The target is ORF060, from Bacilli.

Target sequence: MDTNKLKSKLVYNKIDPSTLLDSLKEKGINISKSSYYKRMRGEVEFSLSEIRSIADILELTPEEIMDIFFN

Starting minibinder sequence: MNEEELRRLARALAARVDEAALERFLDSLEPQLRRLERRAARDPGVREIIAQIRQIYGVAFWVLASMRERRRRRRRRQ

Backbone model:
Amino acid sequence: MDTNKLKSKLVYNKIDPSTLLDSLKEKGINISKSSYYKRMRGEVEFSLSEIRSIADILELTPEEIMDIFFN
Amino acid sequence: MNEEELRRLARALAARVDEAALERFLDSLEPQLRRLERRAARDPGVREIIAQIRQIYGVAFWVLASMRERRRRRRRRQ
């Protein structure tokens, strides 16, 4: 996973962590802020369901999905 | 399975499978991956299988995302 590309996409869309976590919660995915930061530091992998939901929230293109999560 | 074979599978899936069936396929892989991850500490060979499953998932999800992108572009209002 390329966390720098994910961070860049979040910054570009002006989405802070609280907004992302709220959007994930609406999709049934509950991640604490500390767990989110562990994932962003590369300490824990995002689950596949988390990846799919993030891709939907950010409206990632197929190329962005591969570049960020499946490189 | 190599990357070339995975891409060929993705194209075949896109031509033959509806979006819901592809979603069910993706949903079916996650519990199997989690089971293998729990075993990985005691069986190094499982790590290669995990990597292969993640590659299959990524290609299949690429196909799903492509279908969704195409549908969004031609969506009709109700």

All structures and binding outcomes described here are computed predictions, not measurements.

## Variant 1: Positions 23 and 61

With binder glutamate 23 changed to threonine and phenylalanine 61 to tyrosine, predicted binding remains comparable. Position 23 only grazes target Arg52 either way, and the tyrosine rests against target Arg52, Ala55 and Ile65 just as the phenylalanine does. The added hydroxyl appears to be tolerated, and the starting design stays.

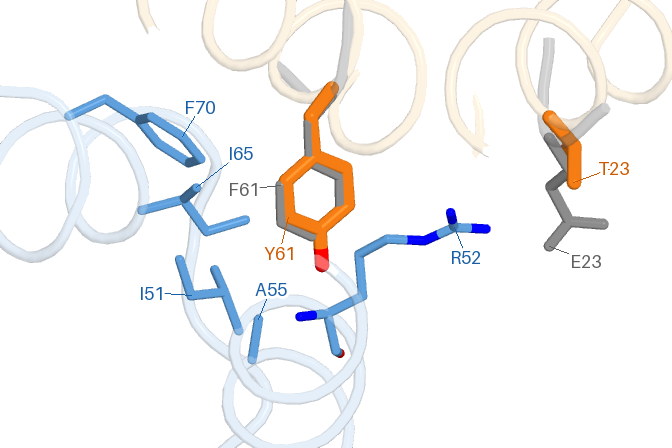
Binder phenylalanine 61 to tyrosine and glutamate 23 to threonine, old side chains gray and new orange, with target Arg52, Ala55 and Ile65 in blue. Here and below, any dashes link polar atoms that lie close in one sampled model; the description keeps to bonds found in a majority of the models.

## Variant 2: Position 27

For binder aspartate 27 to tryptophan, the computed verdict is much worse binding. The aspartate, on helix 2, forms a salt bridge with target Arg52, whereas the variant cannot be placed reliably on the target. A bulky, neutral indole is presumably no replacement for that negative charge.

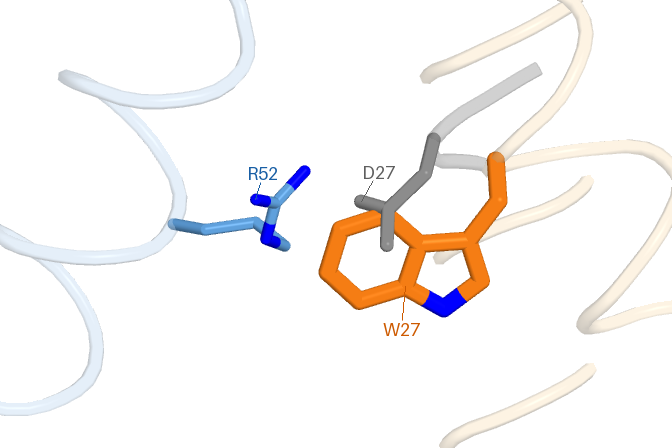
Binder aspartate 27 to tryptophan, with target Arg52.

## Variant 3: Positions 26 and 57

Changing binder leucine 26 to alanine and tyrosine 57 to glutamine sharply lowers predicted affinity. Both original residues lie against target Arg52, and the tyrosine also meets target Leu48 and Phe70. No dependable complex emerges, probably because so much nonpolar surface is removed, though either substitution could be responsible.

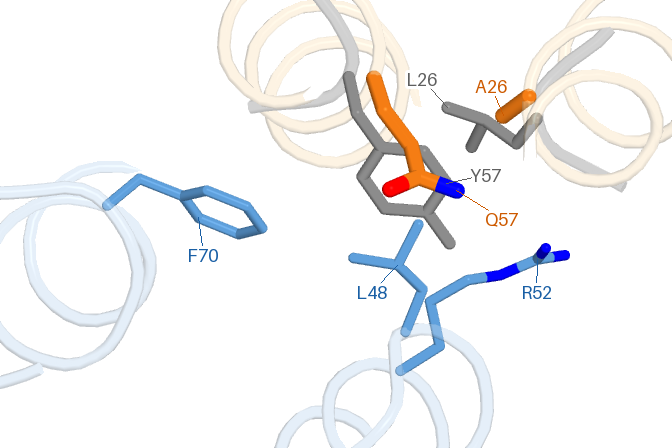
Binder tyrosine 57 to glutamine and leucine 26 to alanine, overlaid on the earlier pose with target Leu48, Arg52 and Phe70.

## Variant 4: Positions 25, 57 and 62

With binder phenylalanine 25 to alanine, tyrosine 57 to histidine and tryptophan 62 to phenylalanine, modelled affinity is far below that of the best design so far. The binding mode becomes uncertain. Smaller rings may cover less of target Leu48 and Phe70 from position 57, and of target Pro62 and Met66 from position 62. Binder Phe25 makes no consistent target contact but might support the fold.

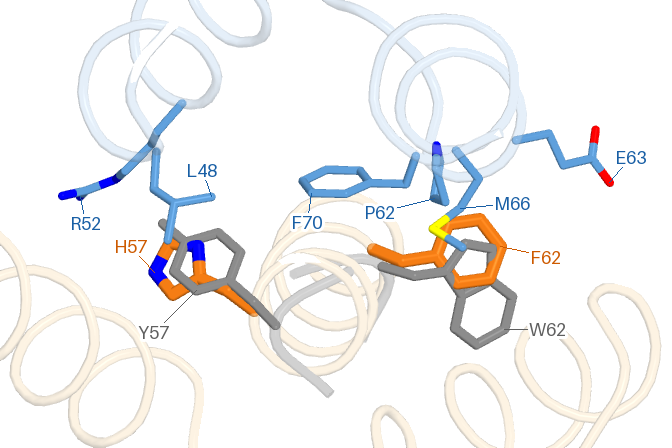
Binder tryptophan 62 to phenylalanine and tyrosine 57 to histidine, with target Leu48, Pro62, Met66 and Phe70.

## Variant 5: Positions 7 and 61

Looking at binder arginine 7 to threonine with phenylalanine 61 to leucine, the binding prediction is favorable. Position 7 has no lasting target contact before or after. The leucine keeps target Arg52 and Ile65 but lets go of Ala55.

Binder Glu30 trades hydrogen bonds to the target backbone for a salt bridge with target Arg52. Binder Tyr57 gains a hydrogen bond to the backbone of target Leu48, and binder Arg68 pairs with target Asp56, while binder Arg54 loses its bridge to target Glu45. The smaller leucine may let the helices settle differently, but its effect is not isolated. Both substitutions carry forward.

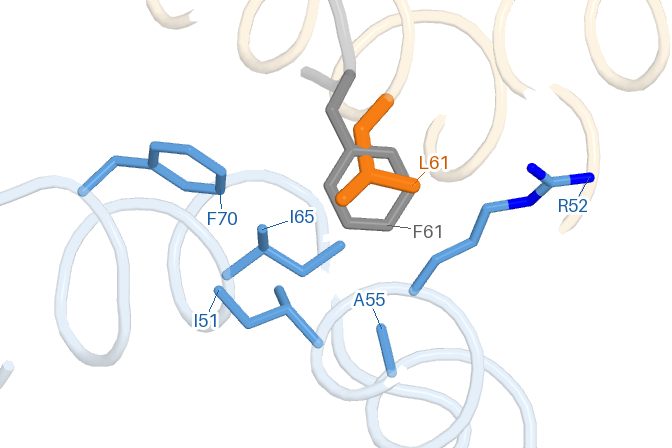
Binder phenylalanine 61 to leucine, with target Arg52, Ala55 and Ile65.

## Variant 6: Positions 30 and 57

Binder glutamate 30 to threonine with tyrosine 57 to glutamate is predicted to make a far worse binder. The original side chains supply the salt bridge to target Arg52 and the hydrogen bond to target Leu48 just gained. The variant finds no convincing placement, plausibly because it removes these and brings a charge to a nonpolar patch.

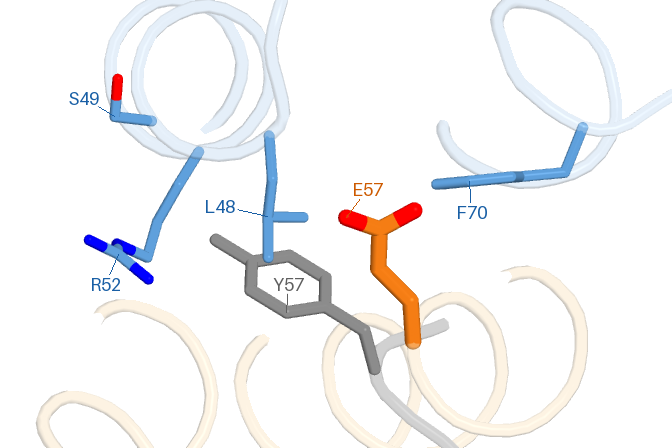
Binder tyrosine 57 to glutamate, with target Leu48, Ser49, Arg52 and Phe70.

## Variant 7: Position 57

After binder tyrosine 57 to phenylalanine, predicted binding deteriorates. The ring lies against target Leu48 and Arg52 but cannot hydrogen bond to the Leu48 backbone, and binder Arg72 loses its salt bridge with target Glu59. This suggests that the hydroxyl helps seat the binder here.

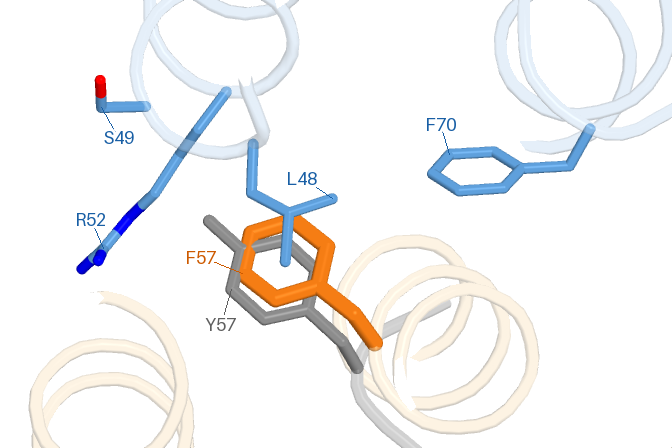
Binder tyrosine 57 to phenylalanine, with target Leu48 and Arg52.

## Variant 8: Positions 54 and 61

The computed verdict on binder arginine 54 to lysine and leucine 61 to glutamate is greatly weakened binding. The arginine only brushes target Leu48 and Phe70, whereas the leucine nestles against target Arg52 and Ile65. The cost of burying a carboxylate there is a likely explanation, but the substitutions come together and yield no trustworthy complex.

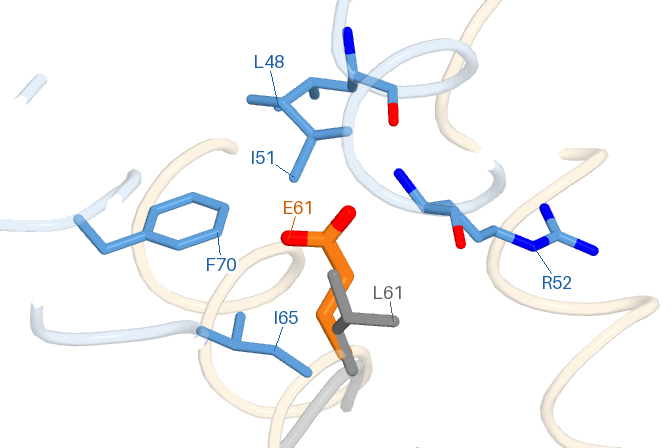
Binder leucine 61 to glutamate, overlaid on the earlier pose with target Arg52 and Ile65.

## Variant 9: Position 66

Changing binder serine 66 to glutamate lowers predicted affinity. Both side chains make only glancing contact with target Pro62, so the contacts do not explain the loss.

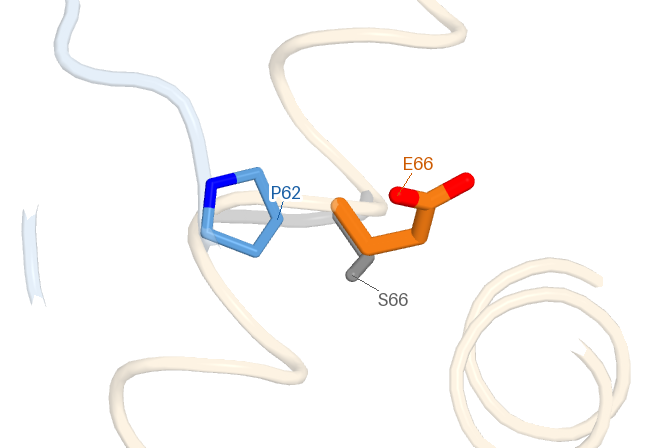
Binder serine 66 to glutamate, with target Pro62.

## Variant 10: Positions 26, 30 and 72

With binder leucine 26 to isoleucine, glutamate 30 to valine and arginine 72 to tyrosine, expected affinity is far lower than for the best design so far. The leucine leans on target Arg52, the glutamate pairs with it, and the arginine pairs with target Glu59. Losing those charges may explain why no clear binding mode remains, and the β-branched replacements also suit a helix less well.

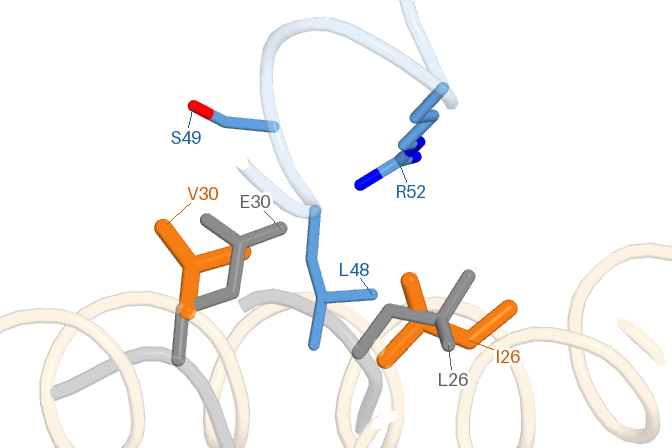
Binder glutamate 30 to valine and leucine 26 to isoleucine, with target Leu48, Ser49 and Arg52.

## Variant 11: Positions 27, 30 and 66

For binder aspartate 27 to threonine, glutamate 30 to tryptophan and serine 66 to methionine, the binding prediction is strongly unfavorable. Both acids form salt bridges with target Arg52, while the serine hardly reaches target Pro62. The new contacts are uncertain, but stripping the arginine of these partners seems the likeliest cause.

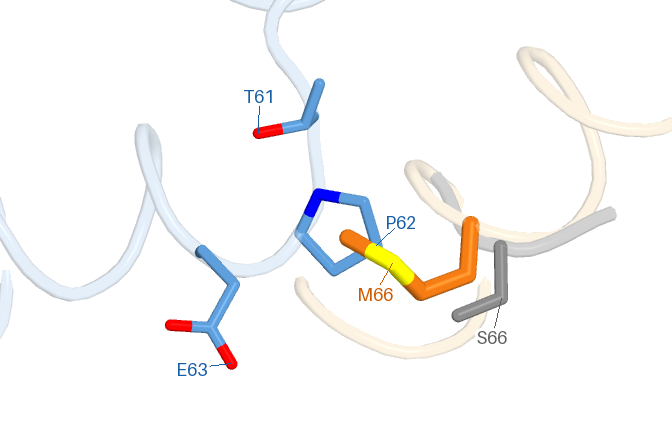
Binder serine 66 to methionine, overlaid on the earlier pose with target Thr61, Pro62 and Glu63.

## Variant 12: Positions 23 and 54

Binder glutamate 23 to alanine with arginine 54 to methionine is expected to give a much poorer binder. The glutamate hydrogen bonds to target Arg52 through its own backbone, which alanine could also do, and the arginine merely skims target Leu48 and Phe70. These contacts do not account for the failure to find a reliable complex.

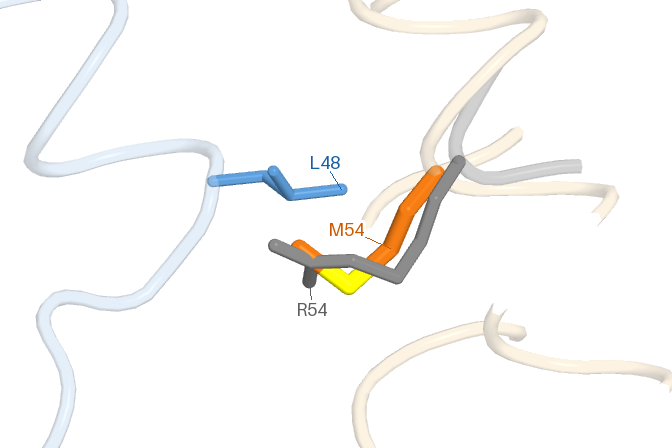
Binder arginine 54 to methionine, with target Leu48.

## Variant 13: Position 65

Modelled binding deteriorates after binder alanine 65 to serine. The serine retains alanine's contact with target Pro62 and adds a hydrogen bond to the backbone of target Leu60. That bond may not repay the cost of taking a hydroxyl out of water.

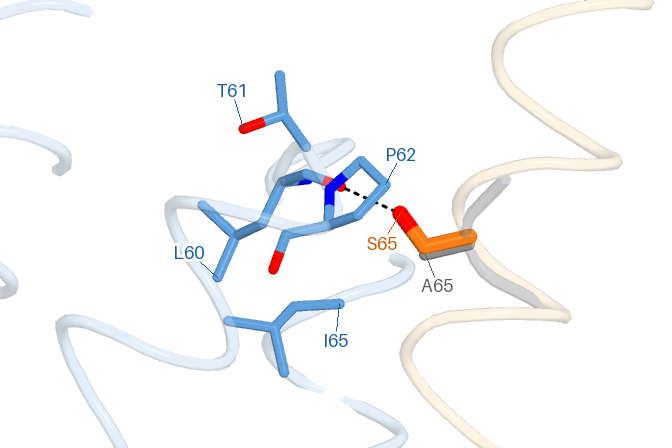
Binder alanine 65 to serine, with target Leu60 and Pro62.

## Variant 14: Position 61

For binder leucine 61 to lysine, the predicted verdict is far weaker binding. The leucine's fit against target Arg52 and Ile65 gives way to an ill-defined complex. Lysine would put a positive charge beside both an arginine and a hydrophobic side chain, so this lone substitution argues for keeping the position uncharged.

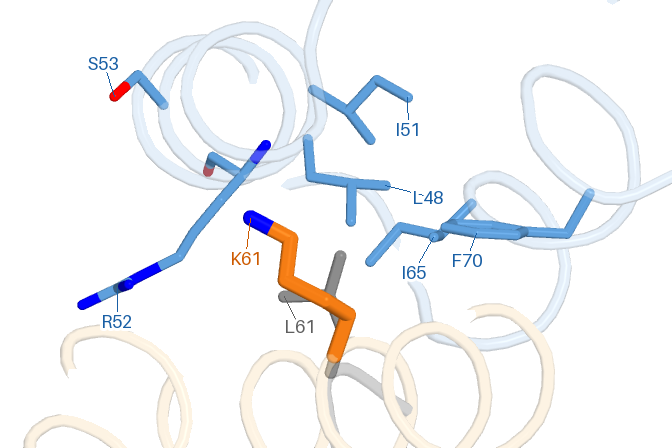
Binder leucine 61 to lysine, overlaid on the earlier pose with target Arg52 and Ile65.

## Variant 15: Positions 23 and 61

Changing binder glutamate 23 to glutamine and leucine 61 to alanine greatly reduces computed affinity. The variant has no well-defined position on the target. Glutamine could preserve the backbone hydrogen bond to target Arg52, so suspicion falls on alanine, which is probably too short to fill the leucine's space beside target Ile65.

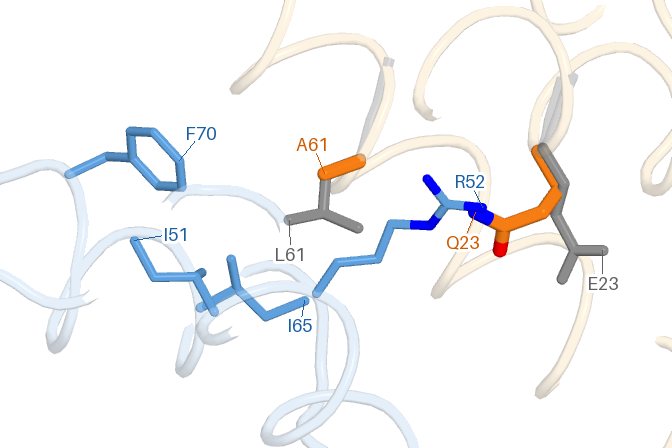
Binder leucine 61 to alanine and glutamate 23 to glutamine, overlaid on the earlier pose with target Arg52 and Ile65.

## Variant 16: Position 58

With binder glycine 58 to alanine, predicted affinity is higher than for the best design so far. Glycine scarcely reaches target Met66 and Phe70, while the new methyl group sits against both. It probably fills a small hydrophobic gap and may steady helix 3. The gain comes even though binder Glu69 now lies near the like charge of target Glu63, and the alanine is kept.

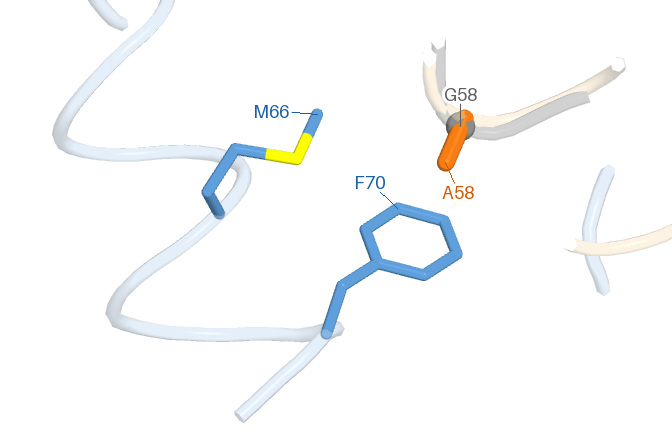
Binder glycine 58 to alanine, with target Met66 and Phe70.

## Variant 17: Positions 62, 63 and 69

Looking at binder tryptophan 62 to valine, valine 63 to alanine and glutamate 69 to arginine, the binding prediction is favorable. The new valine preserves the tryptophan's contacts with target Pro62 and Met66, and position 63 has no persistent contact either way. The arginine touches target Pro62 and turns a likely repulsion with target Glu63 into a salt bridge.

On helix 1, binder Glu3 and Leu6 now reach target Met66, although that glutamate also nears target Asp67. The charge reversal is an attractive explanation, but it is not tested alone. All three substitutions carry forward.

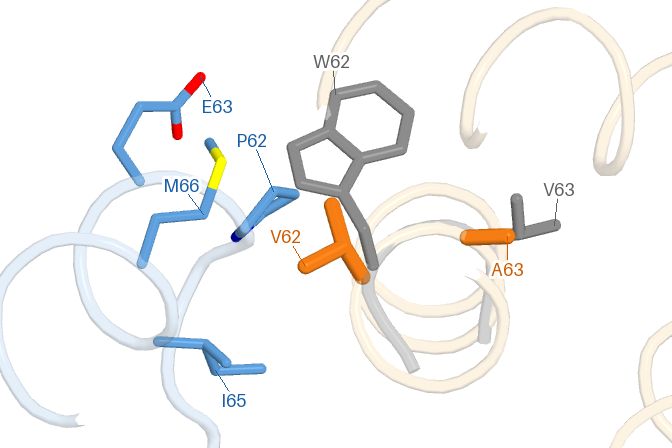
Binder tryptophan 62 to valine and valine 63 to alanine, with target Pro62, Glu63 and Met66.

## Variant 18: Positions 11, 65 and 66

Binder arginine 11 to tyrosine, alanine 65 to valine and serine 66 to glutamate together give a predicted weaker binder. The tyrosine and glutamate settle against target Pro62, which their predecessors touch little if at all, while position 65 moves from that proline to target Ala55, Asp56 and Ile65.

Despite further gains along helix 3, binder Glu23 loses its backbone hydrogen bond to target Arg52, binder Tyr57 leaves that arginine, and binder Arg54 leaves target Leu48. The larger valine may shift the binder, though serine 66 to glutamate is also unfavorable alone.

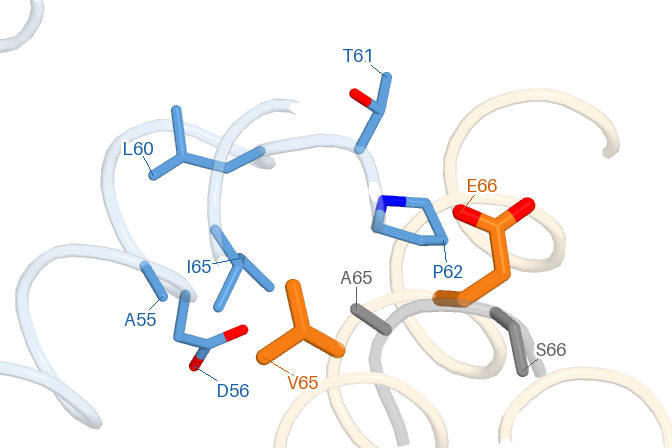
Binder alanine 65 to valine and serine 66 to glutamate, with target Ala55, Asp56, Pro62 and Ile65.

## What this target wants

The best design overall is variant 17, which is predicted to bind far better than the start. It carries arginine 7 to threonine, glycine 58 to alanine, phenylalanine 61 to leucine, tryptophan 62 to valine, valine 63 to alanine and glutamate 69 to arginine.

Final sequence: MNEEELTRLARALAARVDEAALERFLDSLEPQLRRLERRAARDPGVREIIAQIRQIYAVALVALASMRRRRRRRRRRQ

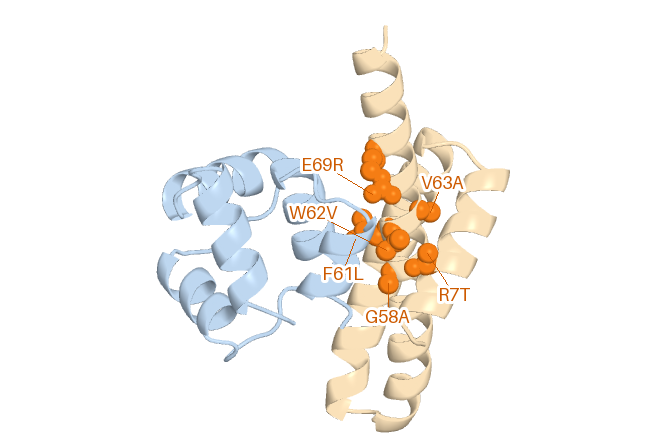
The final complex, with the target pale blue, the binder pale orange and side chains that differ from the start as orange spheres.

The predictions favor an acidic helix 2 around target Arg52, with binder Glu23, Asp27 and Glu30 forming salt bridges and Leu26 alongside. Of these, only Asp27 is tested alone. Toward the end of helix 3 they favor the opposite charge, with binder Arg68, Arg69 and Arg72 meeting target Asp56, Glu63 and Glu59, respectively.

Between these charged regions, they favor a closely fitted, largely nonpolar face against target Leu48, Pro62, Ile65, Met66 and Phe70. On the binder, that means tyrosine at 57, alanine at 58 and 65, a substantial hydrophobic residue such as leucine at 61, and a nonpolar residue at 62, where valine suffices. They disfavor removing the acids around target Arg52, placing a charge at binder position 57 or 61, and introducing serine at 65 or glutamate at 66.